# Substitutions in a nanobody against an AroM family protein

The starting design is a 119-residue nanobody (VHH) with no reliably predicted position on its target, an AroM family protein from Gammaproteobacteria. The target sequence may be just one domain of that protein.

Target: MSASLAILTIGIVPMQEVLPLLTEYIDEDNISHHSLLGKLSREEVMAEYAPEAGEDTILTLLNDNHLAHVSRRKVERDLQGVVEVLDNQGYDVIILMSTHVQTLVV

Starting nanobody: QLQLVESGGGLVQAGGSLRLSCTASGLTRAMGWFRQGPGKEREFVALILSSPGLTYYADSVKGRFTISRDNAKNTLYLQMNSLKSEDTAVYYCAAGRKATPFLYNFAYWGKGTRVTVSS

Predicted starting complex, target first:
């Protein structure tokens, strides 16, 4: 059985802790991981995803290993766009995985 | 304002190869190539997201063209192999600030670079 899986995350996630659970069911060669923000510098993330006043935020880990607050609305908008690209690549399953869900009340 | 500058166009024989480049003056989340042949509407060629680095190709170029990006240099590339006369067009670099493949996102456009494929 040769199912394929794409895992989509917002920021950096310790995949070495997650993959063993998944490889019991799916060949590791058939699992791909994609991070919405993972290839962006902190400067790039803040330029596009900084929350505007009054917006809900998400706390996520960036590739500099430090947390950042980003706009929930802008992240969710772009997660949808990435899902559309992944869907066109023919994965059997796409899992949206979030380890950081927070609303910041200021 | 975001500026996009294409280069690398020219005349090439059918079956040949050509590499296009596009440098962006600022940050982009999606970049792509579009083309317009003589008397035709502009059509999508390929796109890439700066993160997570996913690519998507029009069926007419899949397997022959490869899109890539150097995020540190804000530079987009299109490697075009096995060129056909049907690939003759002005090629436009386009960019958007959102990580989405949809056309509405591509708000910034270069002036284009001409590719002519001769038989």

Every structure and effect here comes from a computational prediction of the interface, not from measurement. Residues are numbered sequentially along each chain, not by an antibody scheme, and belong to the nanobody unless marked as the target's. Each mutant is built on and compared with the reference, meaning the best design so far.

## Mutant 1: P52V

The P52V change seems to hurt predicted binding. Valine removes the ring with which proline restrains the backbone of CDR2, the second binding loop, so the loop's shape may suffer. Neither version docks convincingly, however, so contacts cannot explain the result. The starting design remains the reference.

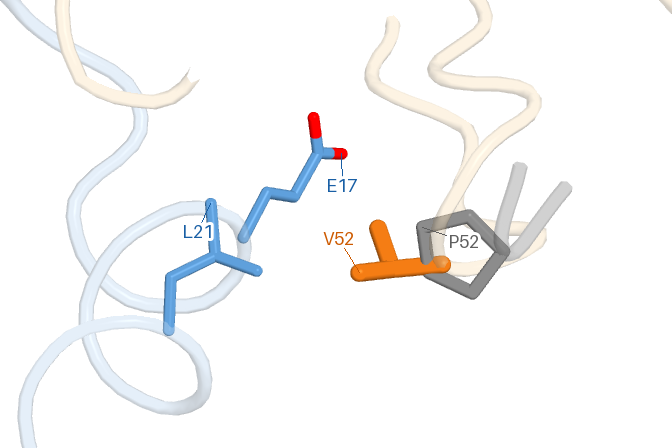
P52V, with the old binder laid onto the new pose, showing the old side chain in gray, the new one in orange and target E17 and L21 in blue. In every panel, a dashed line is a polar contact in that particular model; the text goes by what most predictions agree on, which may be fewer bonds.

## Mutant 2: L54D

The model says L54D weakens the interface with the target. A hydrophobic CDR2 side chain becomes a charged one, which would be costly to bury. With the nanobody's placement still uncertain, that is only a possible cause.

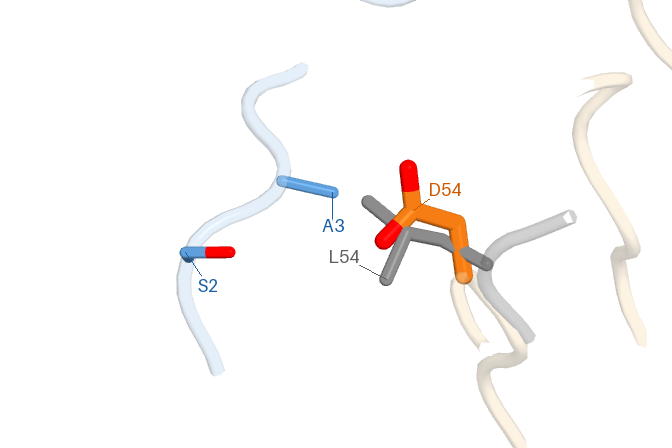
L54D, with the old binder laid onto the new pose and target S2 and A3 drawn.

## Mutant 3: S50W

S50W probably leaves the nanobody binding the target more tightly, going by the prediction. A defined pose now appears, in which W50 of CDR2 lies against target K39 and hydrogen-bonds to its backbone. Tryptophan combines a broad ring with an NH donor, plausibly providing an anchor that serine is too small to offer. This mutant becomes the reference.

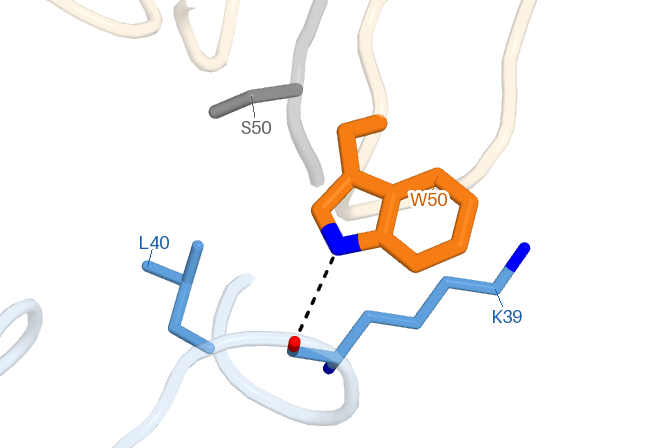
S50W with target K39 and L40.

## Mutant 4: Y56D

In the Y56D variant, the modelled interaction with the target is strengthened. At the end of CDR2, tyrosine rests on V85 and N88 of a target helix. Aspartate keeps only the contact with target V85, while L103 in the third binding loop, CDR3, now reaches target G81.

No salt bridge appears, so the benefit may come from removing a bulky ring and letting the nanobody settle against the helix. The reference is now S50W+Y56D.

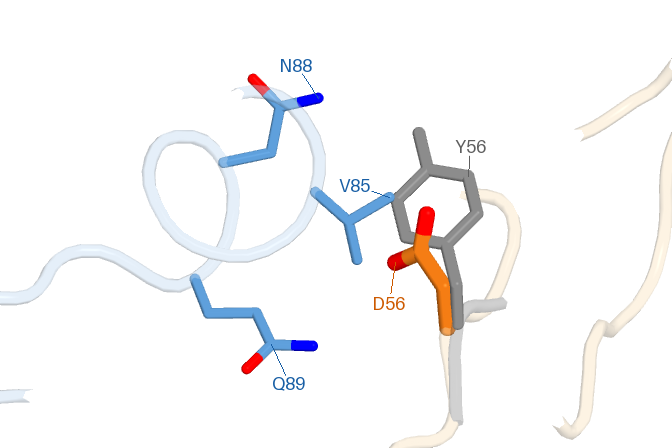
Y56D with target V85, N88 and Q89.

## Mutant 5: L54F

Here L54F lowers predicted binding. Leucine sits on the hydrophobic target residues V85 and L86, whereas phenylalanine lies against target H34, S35 and V82 in a shifted pose.

L49 picks up target G81 and P52 picks up target L40. In exchange, S51 loses its hydrogen bond to the target L36 backbone and its contact with target L40, and R29 loses its hydrogen bond to target Y49. The ring seems to fit poorly where leucine sits, so leucine stays.

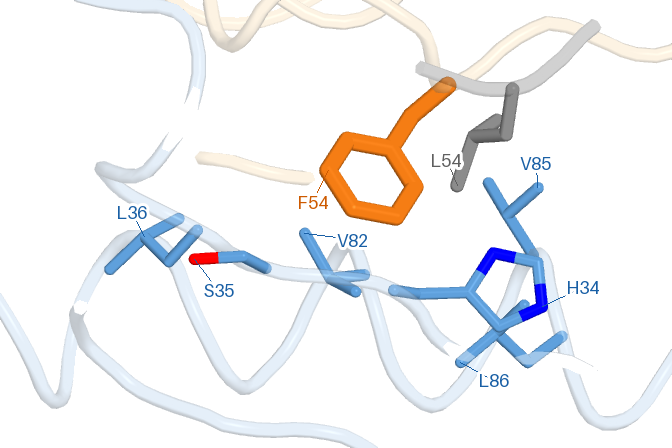
L54F with target H34, S35, V82, V85 and L86.

## Mutant 6: D56L

The D56L change seems to hurt badly in the prediction. Aspartate rests against target V85, but with leucine the nanobody can no longer be placed reliably. Leucine might look like the natural partner for a valine, yet both it and tyrosine fare worse than aspartate. That suggests a preference for something short and polar, perhaps specifically acidic.

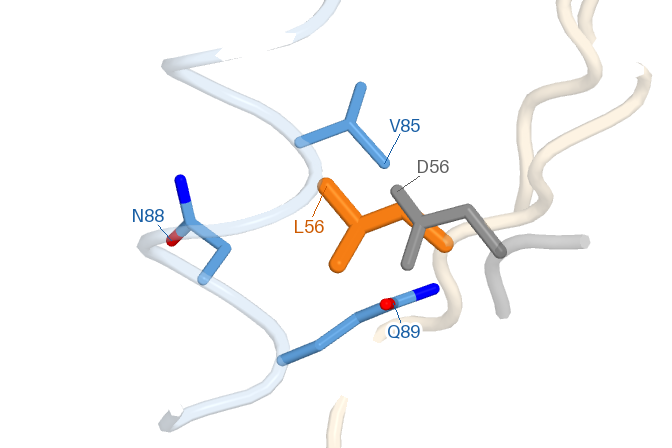
D56L with target V85, N88 and Q89.

## Mutant 7: F102R

The model says F102R leaves the interface about as strong as before. F102 in CDR3 has no consistent partner, and arginine only grazes target E84. Contact with target G81 passes from L103 to T100. The opposite charges apparently meet too loosely to matter, and the substitution is not kept.

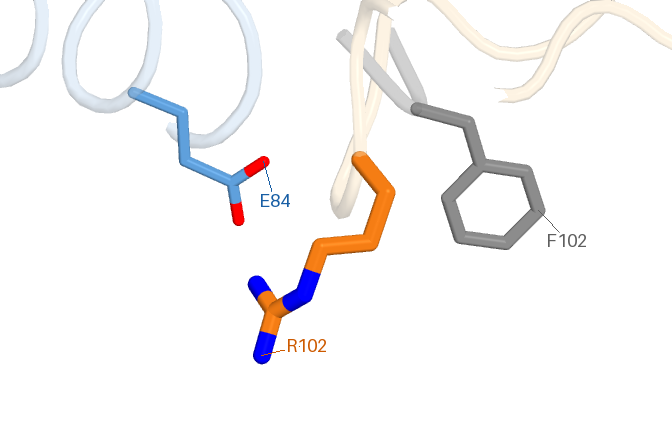
F102R, with the old binder laid onto the new pose and target E84 drawn.

## Mutant 8: W50L

W50L is predicted to leave the nanobody binding far less tightly. The packing and hydrogen bond at target K39 disappear along with any dependable pose. Leucine has neither a flat ring nor a side-chain donor, so hydrophobicity alone seems insufficient here.

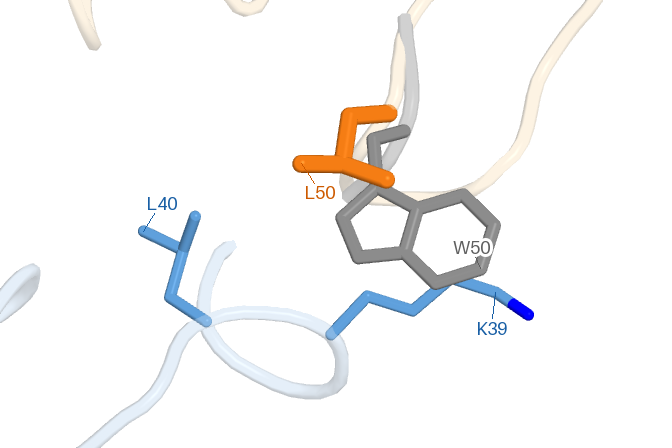
W50L with target K39 and L40.

## Mutant 9: W50H

In the W50H variant, the computed interaction is weakened. Histidine does not hold on to target K39 or find another lasting partner, and P52 loses contact with target L36. Since histidine is also aromatic and can donate a hydrogen bond, tryptophan's advantage over it, leucine and serine probably involves reach and surface area. W50 stays.

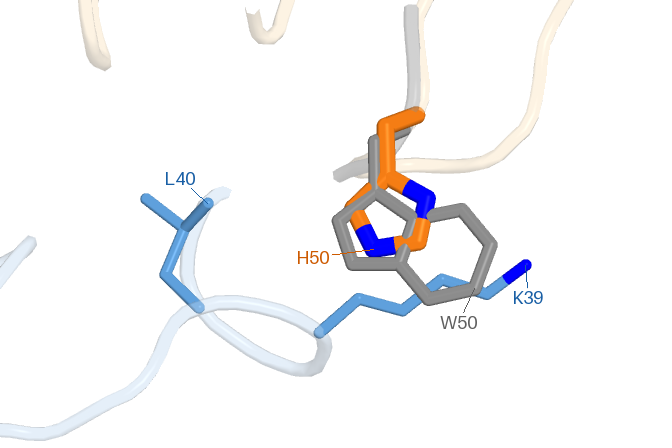
W50H with target K39 and L40.

## Mutant 10: T100S

Here T100S keeps predicted binding roughly steady. This CDR3 residue skims target E48 as threonine and target R77 as serine, so the lost methyl group seems to contribute little. Meanwhile, R29 trades its hydrogen bond with target Y49 for one with the target D78 backbone. The reference is unchanged.

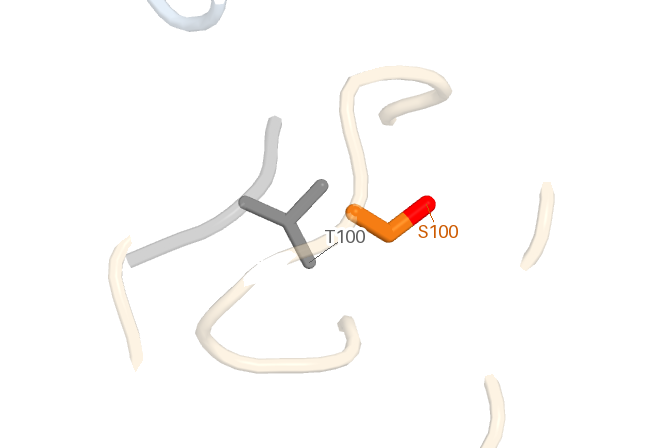
T100S, with the old binder laid onto the new pose and no target residue near enough to draw.

## Mutant 11: S51Y

The S51Y change seems to hurt modelled binding severely. Serine hydrogen-bonds to the target backbone at S35, L36, G38 and K39 and nestles against target K39 and L40. Tyrosine lies on target L40 and Y49 but makes none of those bonds, and R29 loses its bond to target Y49.

Both side chains carry a hydroxyl, but tyrosine probably holds it too far out to fit against this stretch of backbone.

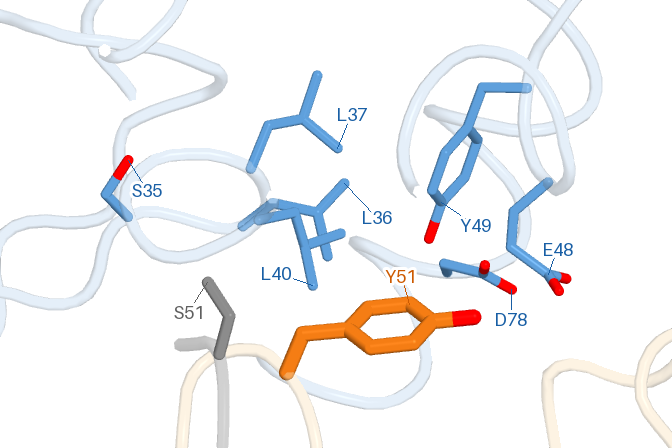
S51Y with target S35, L36, L40 and Y49.

## Mutant 12: T55R

The model says T55R leaves the interface essentially intact. Both residues hydrogen-bond to target Q89 through their own backbone, which likely explains why a very different side chain makes so little difference. The reference keeps threonine.

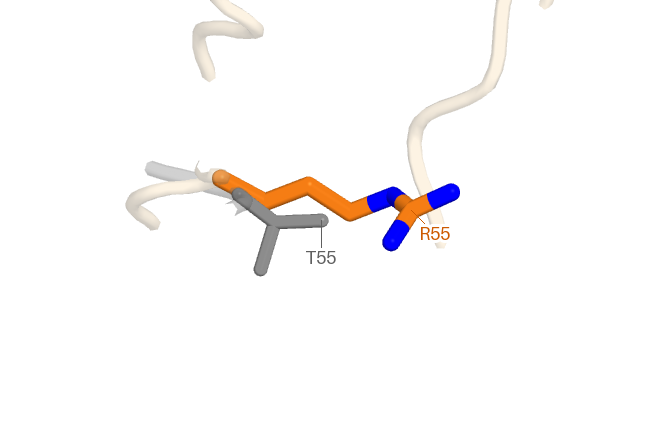
T55R, with no target residue close enough to be drawn.

## Mutant 13: A99W

A99W probably leaves the nanobody binding less tightly, according to the prediction. Alanine in CDR3 sits against target E48, while tryptophan only brushes target A47 and E48. The larger side chain makes poorer contact, which suggests there is no pocket here to receive it.

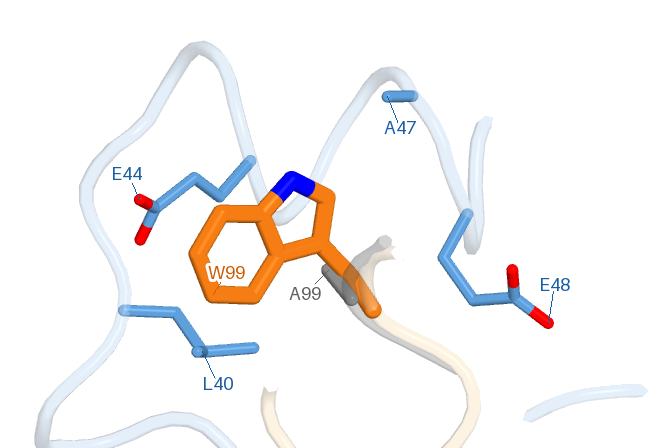
A99W with target L40, E44, A47 and E48.

## Mutant 14: Y104K

In the Y104K variant, the predicted interaction is more or less preserved. Tyrosine in CDR3 makes only glancing contact with target V85, and lysine finds no stable partner. L47 replaces D56 against target V85, and L103 leaves target G81. Position 104 looks peripheral in this reference, and lysine is not carried forward.

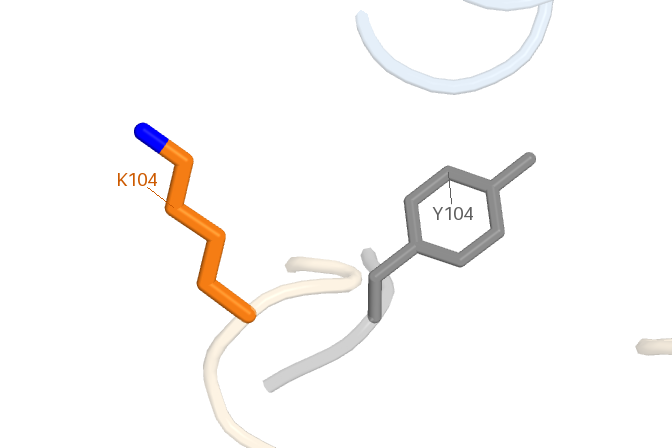
Y104K, with the old binder laid onto the new pose and no target residue near enough to show.

## Mutant 15: T100I

Here T100I keeps computed binding about level. Where threonine just reaches target E48, isoleucine lies against target D78 and G81, and its backbone hydrogen-bonds to that aspartate. R29, L47 and A99 gain contact with target E48, V85 and R77, respectively.

However, D56 comes off target V85 and L103 comes off target G81, so gains and losses may cancel. The reference is still S50W+Y56D.

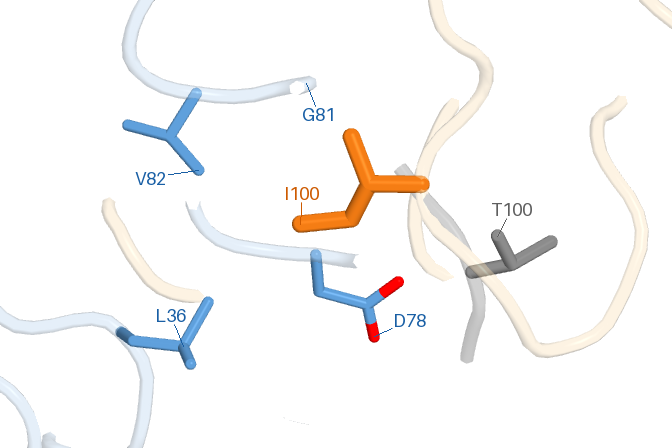
T100I, with the old binder laid onto the new pose and target L36, D78, G81 and V82 drawn.

## Mutant 16: L103A

The L103A change seems to help predicted binding a great deal. Alanine still sits on target G81, and its backbone now hydrogen-bonds to target E84. Nearby, P101 gains contact with target R77 and a backbone-to-backbone hydrogen bond with target G81. R29 switches from target Y49 to the target D78 backbone, although the same switch brings no benefit in T100S.

Glycine has no side chain, so the target helix can be approached closely at G81. Leucine probably holds CDR3 away, while alanine lets the main chain come within bonding distance. The reference becomes S50W+Y56D+L103A.

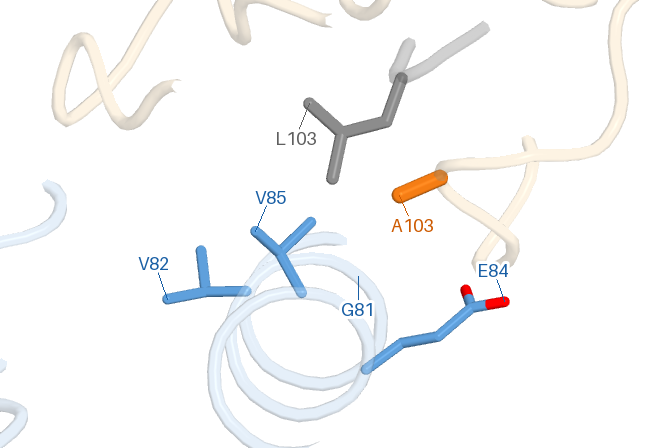
L103A with target G81, V82, E84 and V85.

## Mutant 17: F102R

The model says F102R weakens the interface of this reference. Phenylalanine hardly reaches target E84, whereas arginine lies against it and forms a salt bridge. L47 and L49 also gain contact with target V85, and W50 with target Y49.

These gains do not explain the decline. Perhaps, with CDR3 seated differently than in mutant 7, stripping water from the charges costs more than pairing them returns. F102 stays.

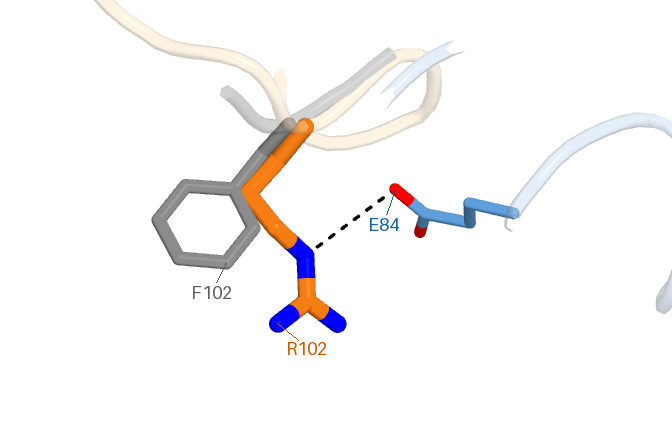
F102R with target E84.

## Mutant 18: D56Y

D56Y is expected to leave the nanobody binding much less tightly. The restored tyrosine rests on target N88 instead of target V85, and the pose moves. P101 loses target R77 and Q80, and R29 loses its bond to the target D78 backbone. A bulky residue at one end of the target helix apparently disturbs contacts at the other, consistent with the earlier preference for aspartate.

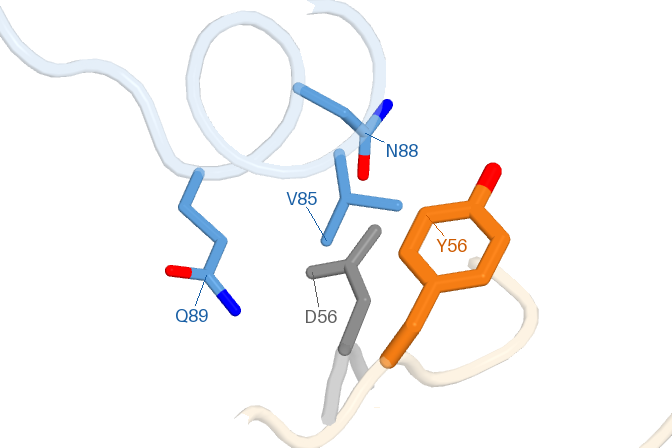
D56Y with target V85, N88 and Q89.

## Mutant 19: S51W

In the S51W variant, the modelled interaction is weakened. Serine touches target L40 and hydrogen-bonds to the target L36 backbone. Tryptophan spreads over target L36, L40, E48 and Y49 and hydrogen-bonds to that tyrosine, but gives up the backbone bond. Its neighbor W50 also loses target L40 and E48.

As with S51Y, a large ring seems a poor trade for serine's close fit, and here it may also compete with W50 for the same surface.

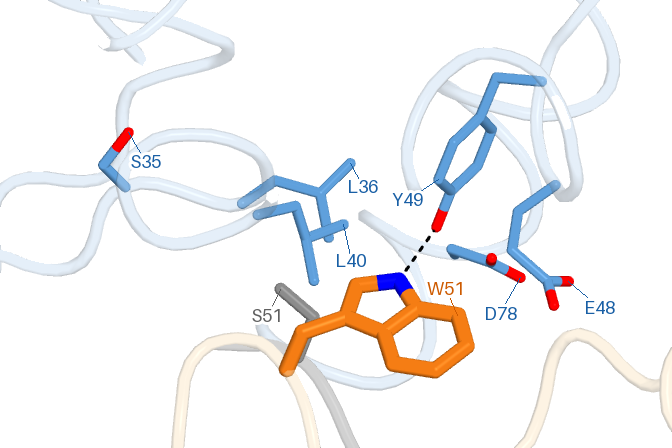
S51W with target L36, L40, E48 and Y49.

## The resulting design

The best design in the series is S50W+Y56D+L103A. It ranks far above the start in predicted binding, and its interface is modelled with confidence.

Final nanobody: QLQLVESGGGLVQAGGSLRLSCTASGLTRAMGWFRQGPGKEREFVALILWSPGLTDYADSVKGRFTISRDNAKNTLYLQMNSLKSEDTAVYYCAAGRKATPFAYNFAYWGKGTRVTVSS

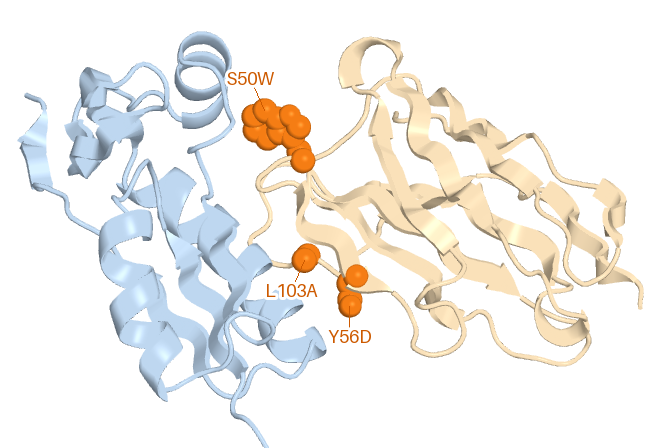
The whole final complex, with the target in pale blue, the nanobody in pale orange and the side chains that differ from the start as orange spheres.

## What this target wants from a binder

Around target H34 to E48, the predictions favor a large aromatic beside a small polar residue. W50, first seen against target K39, covers target L40, E44 and E48 in the final complex. S51 bonds to the target L36 backbone, and P52 fits against target H34, L36 and V82.

Along the target helix from R77 to Q89, they favor compact side chains and a close backbone approach. L49 meets target V82, L54 covers target V85 and L86, and the short, acidic D56 borders target V85. A small residue at 103 suits target G81, and the backbones of P101, A103 and T55 bond to target G81, E84 and Q89, respectively. R29 adds a salt bridge with target D78. Y104 lies across target E84, V85 and N88 and hydrogen-bonds to the last of these, so its earlier tolerance of lysine may no longer hold.

Positions 55 and 100 accept the substitutions tried, at least before L103A. The predictions argue against smaller residues at 50, large rings at 51, 54 or 99, leucine or tyrosine at 56, and arginine at 102 once A103 is present. Overall, they favor keeping bulk at position 50 and leaving room elsewhere for backbone hydrogen bonds to form.